# Fitting a minibinder to the helices of a phasin domain

How does a small protein cover a greasy surface that has charges all around it? That was the problem posed by this site on a phasin domain-containing protein from Pseudomonadota. Its helices displayed leucines, isoleucines and a tyrosine among several arginines and a glutamate. Burying nonpolar groups generally favors association, whereas taking water away from a charge is costly unless a partner replaces it.

The target sequence: MNAPLAQTFADLTRPLMSMASHDRADRLGDTWRHALSGIREDIRFIGQYRKVIAEKDELLAGKWPRHSAAYVSACRTNLATTLKRYTARVRAITEAEQEMTALGIPFATSSDAWDAMAIANRRAA

The starting minibinder, 68 residues long: SVPEKIKKIMIEYAELISKADKKRREELTVEFKLDAFDIILESGDLSDEHFLALVNGSRVILEVKEAN

Folding the sequences together gives this model.
Amino acid sequence: MNAPLAQTFADLTRPLMSMASHDRADRLGDTWRHALSGIREDIRFIGQYRKVIAEKDELLAGKWPRHSAAYVSACRTNLATTLKRYTARVRAITEAEQEMTALGIPFATSSDAWDAMAIANRRAA
Amino acid sequence: SVPEKIKKIMIEYAELISKADKKRREELTVEFKLDAFDIILESGDLSDEHFLALVNGSRVILEVKEAN
Repeated sequence: MNAPLAQTFADLTRPLMSMASHDRADRLGDTWRHALSGIREDIRFIGQYRKVIAEKDELLAGKWPRHSAAYVSACRTNLATTLKRYTARVRAITEAEQEMTALGIPFATSSDAWDAMAIANRRAA
Repeated sequence: SVPEKIKKIMIEYAELISKADKKRREELTVEFKLDAFDIILESGDLSDEHFLALVNGSRVILEVKEAN
């Protein structure tokens, strides 16, 4: 699966690009994939932080806080930081897609993630 | 479905943000992201389709927030 798709992507872009443009297309694809992978981690971490925050008033044995106030506070800070990082990743994906489009680089036939994004974008239009 | 739920709140939040002042736009943008994350987490399905729906909805909300 992956090796044939990687070859197909390179074959599709080769007639449209110089060697420098070909390297740039590879870097854009990597940036795009890394941002999607980072978003998966962002969702997981946000879920963890929000769980701790939602449990801020829970007591163990009716007496002891389930989480220390310091730990809850750290989760609030980390939630804010992670939301900012998520937004930066969304912008990185958008910029990579805009640049690929400007360079005439098709990205609908690469990985399953690329195919899924193309489908979602068509549905949203 | 998750994509449909995210699209629904995207439309609702985009309308609210377009009418809001700058401070309220920032608050609504955060609220959208948290609601969208909850939709995905409650589904228990972290597929690429659901992540892409989140990214697409977030892109629209960021454009509406920054339109002014």

Every structure and binding outcome here was predicted by computation, and none came from an experiment. Each design carried one mutation and was compared with the reference, meaning the best design up to that point. At the outset this was the starting binder, which met the target mainly through its second and third helices.

## The connecting loop and helix 3

We began in the loop between those helices with L46→F, at a leucine that only grazed the target's R40. Predicted binding was essentially unchanged. The phenylalanine made a backbone hydrogen bond to R40, an interaction that needs no aromatic ring, so the larger side chain apparently added little. L46 stayed.

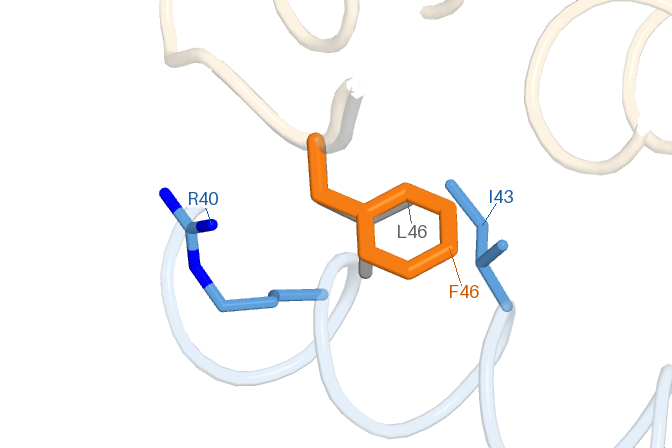
L46→F beside target R40 and I43, with the old side chain in gray, the new one in orange and target residues in blue. In every panel, a dashed line is a polar contact in that particular model; the text counts only contacts that most of the models share.

On helix 3, the binder's R59 lay against the target's T94, hydrogen-bonded to it and formed a salt bridge with E97. With R59→L, the design was predicted to bind more weakly. No reliable placement on the target emerged, but leucine can supply neither polar interaction, which was a plausible cause.

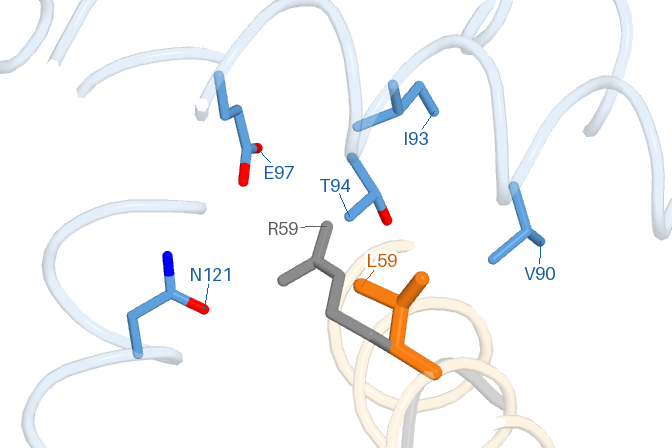
R59→L, laid onto the reference pose near target T94 and E97.

R59→H offered the same two target residues a polar ring. This design, too, was expected to bind more weakly, and its position was uncertain. Histidine can form hydrogen bonds, but it is shorter than arginine and mostly neutral, so it probably made a poor partner for E97.

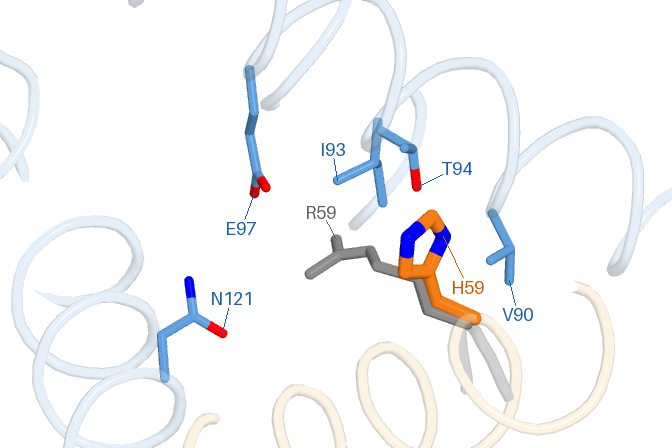
R59→H, laid onto the reference pose near target V90, T94 and E97.

A turn farther along, L62→H replaced a leucine that rested on the target's T87 and V90. The prediction was for weaker binding. The complex could not be modelled with confidence, though a polar ring might well cover those methyl groups less comfortably than leucine did.

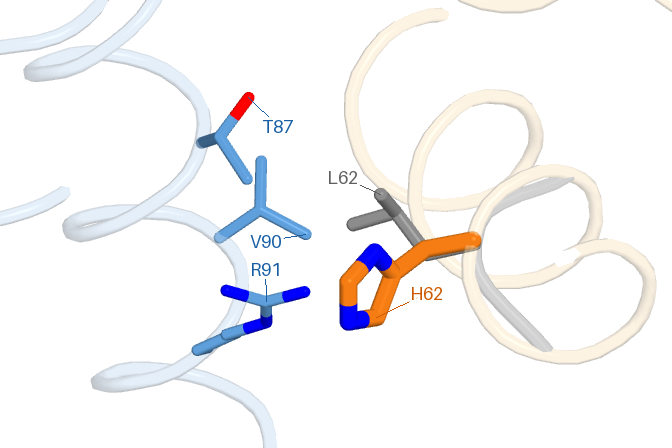
L62→H, superimposed on the reference pose beside target T87, V90 and R91.

The binder's L54 touched the target's I43 and Y86, and its backbone hydrogen-bonded to that tyrosine. L54→F was predicted to bind more weakly, with no dependable structure to inspect. One reading was that this position lacked room for a large, rigid ring.

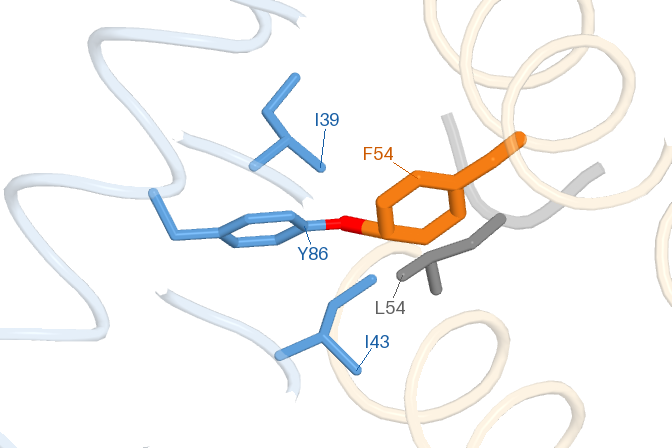
L54→F with target I39, I43 and Y86.

F51→H exchanged one ring for another where the binder leaned on the target's R40 and I43. Computed binding weakened, and the docking arrangement was left in doubt. The hydrocarbon surface here, including the stem of the arginine, probably preferred a nonpolar neighbor.

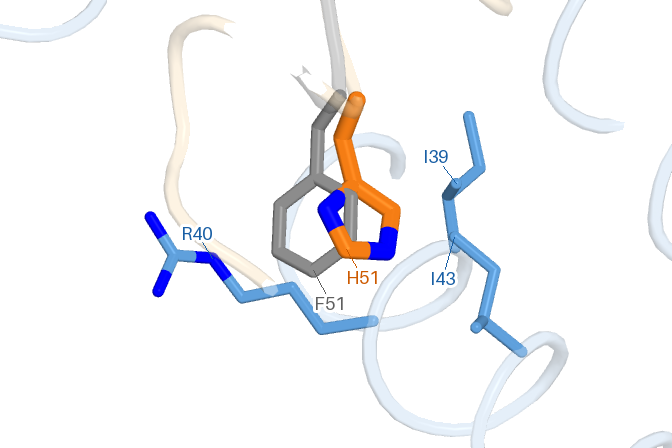
F51→H, laid onto the reference pose beside target I39, R40 and I43.

Back at the arginine that engaged the target's T94 and E97, R59→I introduced a branched hydrocarbon. The design was predicted to bind more weakly and had no well-defined bound position. As with leucine, the missing charge and hydrogen-bond donors were likely responsible.

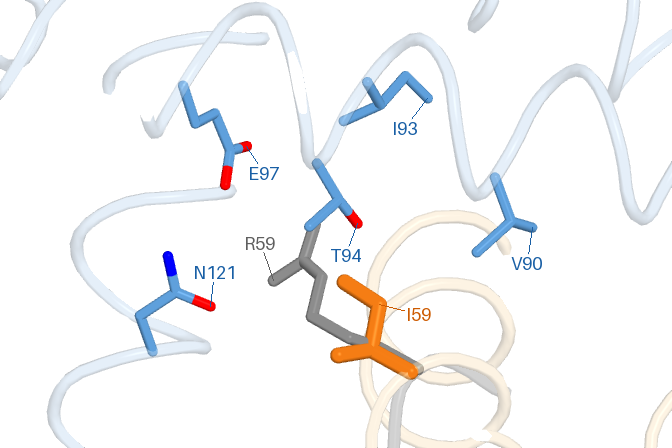
R59→I, superimposed on the reference pose near target I93, T94 and E97.

R59→N put a small amide in place of that same arginine. Here again the modelled binding was weaker, and the geometry remained unresolved. Polarity alone seemed insufficient, since asparagine has neither the reach nor the charge for a salt bridge to the target's E97.

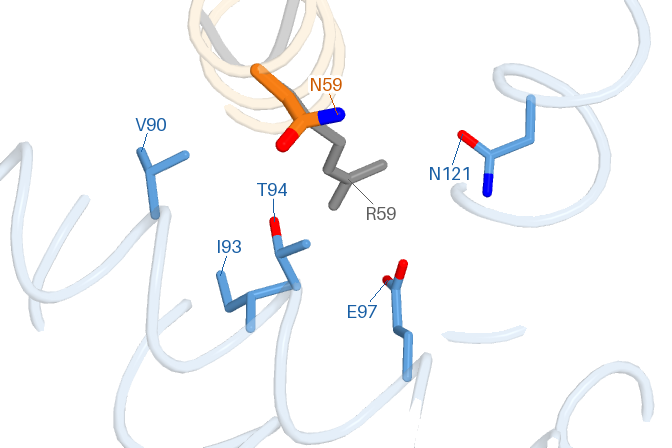
R59→N, laid onto the reference pose near target T94 and E97.

Near the beginning of helix 3, D48→Y replaced an aspartate that was paired with the target's R40. This design was expected to bind more weakly. Without a trustworthy structure the cause stayed open: the mutation removed a salt bridge, but the bulky tyrosine may simply have been hard to accommodate. The starting binder remained the reference.

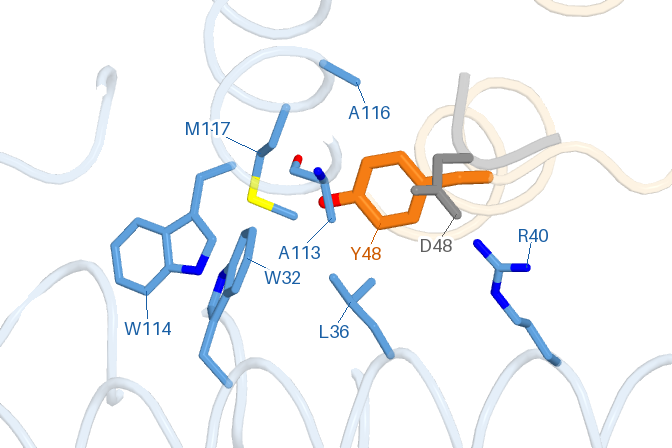
D48→Y, laid onto the reference pose among target W32, L36, R40 and W114.

## Helix 2, opposite the target's I43

L41→N placed an amide where a binder leucine had packed against the target's I43. The design was predicted to bind more tightly. Yet the asparagine only brushed I43 and G47, and the binder's V55 lost its contact with the target's I93, so the contacts did not explain the gain. This design became the reference, and N41 was carried forward.

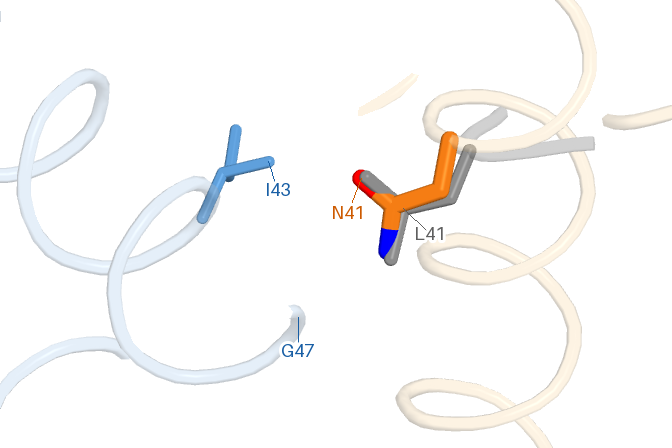
L41→N beside target I43 and G47.

## Basic side chains on helices 3 and 1

In this new background, the binder's R59 still hydrogen-bonded to the target's T94 and paired with E97, and R59→H was tried again. The result was weaker predicted binding. The binder shifted, and the histidine lay against the target's Y86 and hydrogen-bonded to it. Binder N41 and S47 gained contacts with target I43 and R40, respectively, while binder K33 let go of Y86 and T87, and L34 lost its backbone hydrogen bond to R50. The new interactions apparently did not make up for those surrendered, the salt bridge among them.

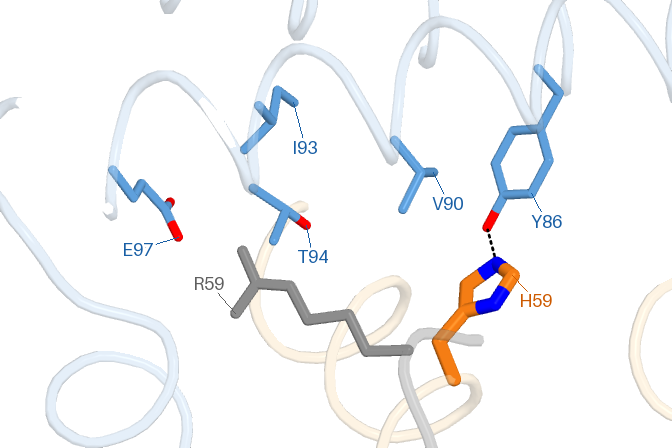
R59→H with target Y86, T94 and E97.

The binder's K65 sat close to the target's R91, positive charge beside positive charge. K65→T gave a design predicted to bind more weakly. Threonine found no lasting contact, and the binder's R59 lost its hydrogen bond to the target's T94. That indirect loss may have outweighed any relief from repulsion, and the lysine was retained.

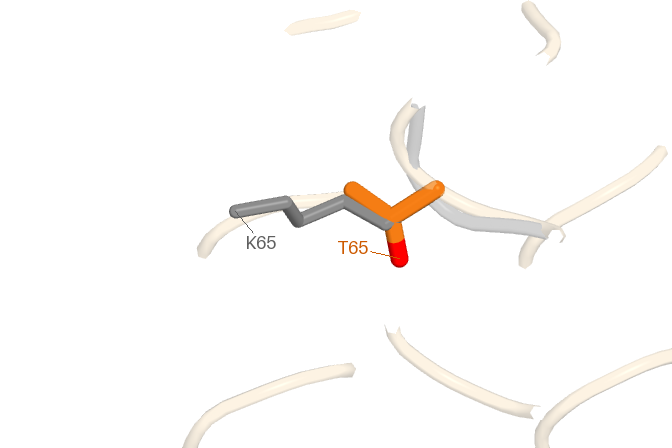
K65→T, with the old binder laid onto the new pose and no target residue close enough to draw.

On helix 1, K7→R altered a lysine that lay just within reach of the target's R123. The design was expected to bind about as tightly as the reference. The arginine had no persistent partner, the binder moved, and its F37 came away from the target's L83. This peripheral position seemed to contribute little with either basic residue, and K7 stayed.

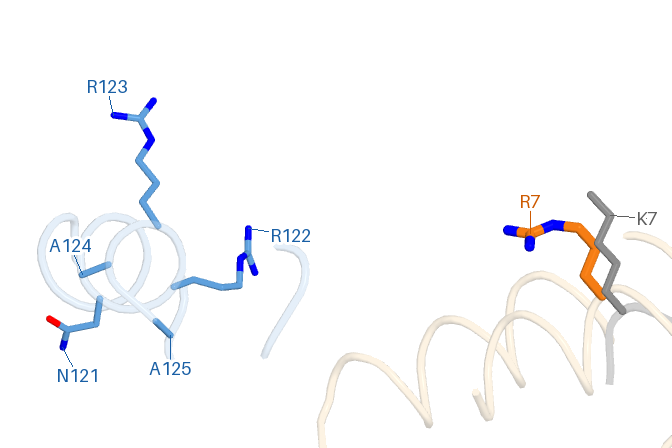
K7→R near the target segment from N121 to A125, including R123.

R59→W brought a large aromatic group to the position that held the target's T94 and E97. Predicted binding was weaker. In a shifted complex, tryptophan made no consistent contact. Binder N41 gained a hydrogen bond to the backbone of target I43, but binder L34 lost its backbone hydrogen bond to R50, and F37 and L46 lost their packing against L83 and I43, respectively. Size was apparently no substitute for a charge at the end of a flexible chain.

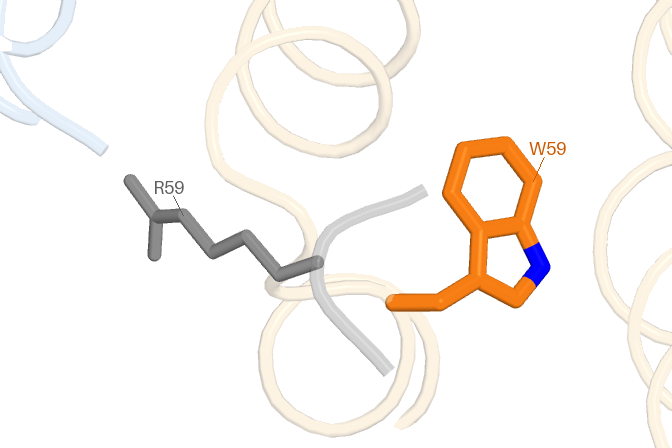
R59→W, with the old binder laid onto the new pose and no target residue within drawing distance.

## The nonpolar face and its rim

In the reference, the binder's F51 now lay against the target's L36, I39 and R40. With F51→L, the design was predicted to bind far more tightly. Leucine kept the contacts with L36 and R40, and the binder settled into a different position, bringing its I40 against target I43, its L46 against R44 and its L52 against W32. A smaller side chain that stayed nonpolar, as histidine had not, probably let the neighboring residues close in. This design, carrying N41 and L51, became the reference.

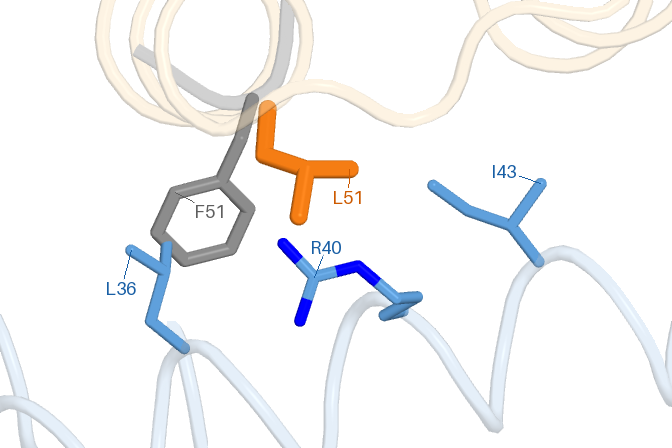
F51→L beside target L36, R40 and I43, with the old binder laid onto the new pose.

D48→P revisited the binder aspartate that formed a salt bridge with the target's R40. Modelled binding stayed about level. Proline packed against the target's W114 and made a backbone hydrogen bond to it, while binder L52 also reached W114 and K33 gained contact with L83. Proline is compact and often tolerated at the start of a helix, and its new contacts may have offset the lost charge pair. The reference kept D48.

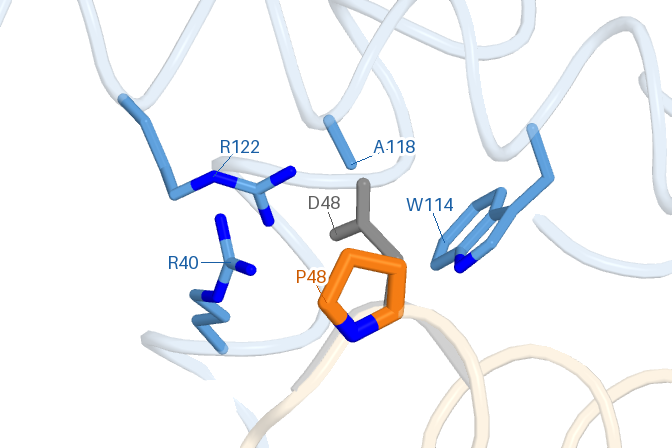
D48→P near target R40 and W114, with the old binder laid onto the new pose.

On helix 2, F37→Y added a single hydroxyl to a ring seated against the target's I43, I46 and Y86. This design was predicted to bind far more weakly. Tyrosine still touched I43 and I46, but it left Y86 for G47 and R50. Elsewhere, binder K33 gained contact with target L83, and L51 lost L36. The hydroxyl was probably unwelcome in this nonpolar patch, displacing the ring from its seat. F37 was retained.

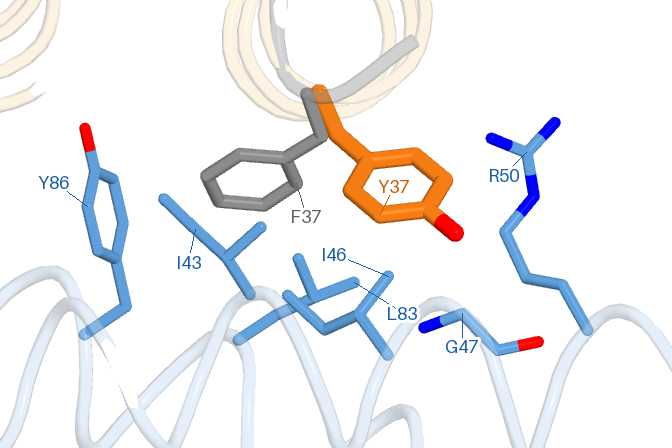
F37→Y among target I43, I46, G47, R50 and Y86.

L54→A trimmed the binder leucine that lay on the target's I43 and Y86 down to a methyl group. Tighter binding was predicted. Alanine made a backbone hydrogen bond to Y86, binder N41 hydrogen-bonded to the backbone of I43, and binder V55 gained packing against I39 and V90, although L46 lost touch with I43. Together with the phenylalanine result, this suggested a cramped position where a small side chain allowed a closer approach. A54 joined the reference.

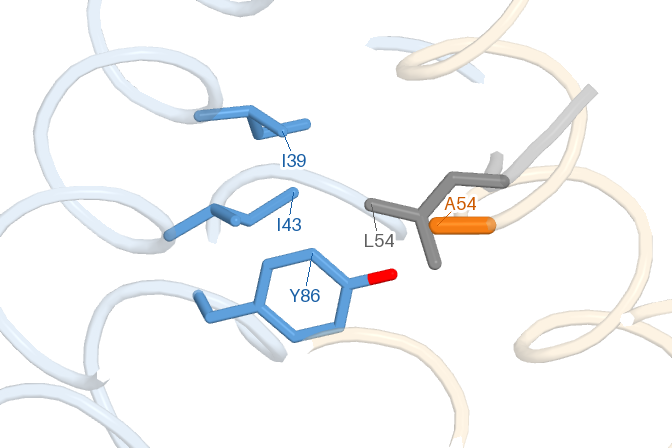
L54→A with target I39, I43 and Y86.

## The interface as a whole

The best design of the series combined L41→N, F51→L and L54→A. It was predicted to bind far more tightly than the starting binder, and its interface was modelled with confidence.

Its sequence: SVPEKIKKIMIEYAELISKADKKRREELTVEFKLDAFDIINESGDLSDEHLLAAVNGSRVILEVKEAN

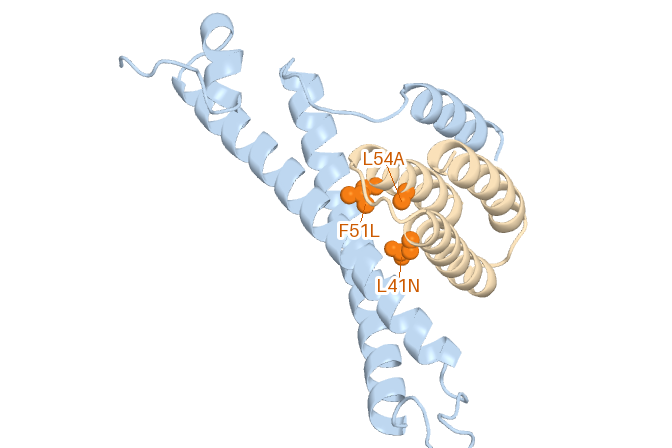
The whole final complex, with the target in pale blue, the binder in pale orange and the side chains of N41, L51 and A54 as orange spheres.

So what did this target want from a binder? On helix 2, the predictions favored phenylalanine at position 37 against the target's I43, I46 and Y86, and asparagine over leucine at 41, beside the backbone of I43. On helix 3, they favored nonpolar side chains of restrained size: leucine at 51, alanine at 54 and leucine at 62. The smaller residues at 51 and 54 appeared to help their neighbors, L52 and V55, reach the target.

Among the charged positions, the clearest preference was for arginine at 59, facing the target's T94 and E97, where every replacement weakened predicted binding. Position 48 accepted either aspartate or proline. The final model also joined binder D38 to target R50, K33 to T87 and S58 to Y86, although no mutation tested those positions.

The predictions argued against a hydroxyl on the ring at 37, histidine at 51 or 62, and bulky aromatics at 48 or 54. They also disfavored trading K65 for threonine, despite the like charge nearby. Overall, they favored a close-fitting nonpolar face, free of excess bulk, with a long, positively charged side chain reaching the target's glutamate.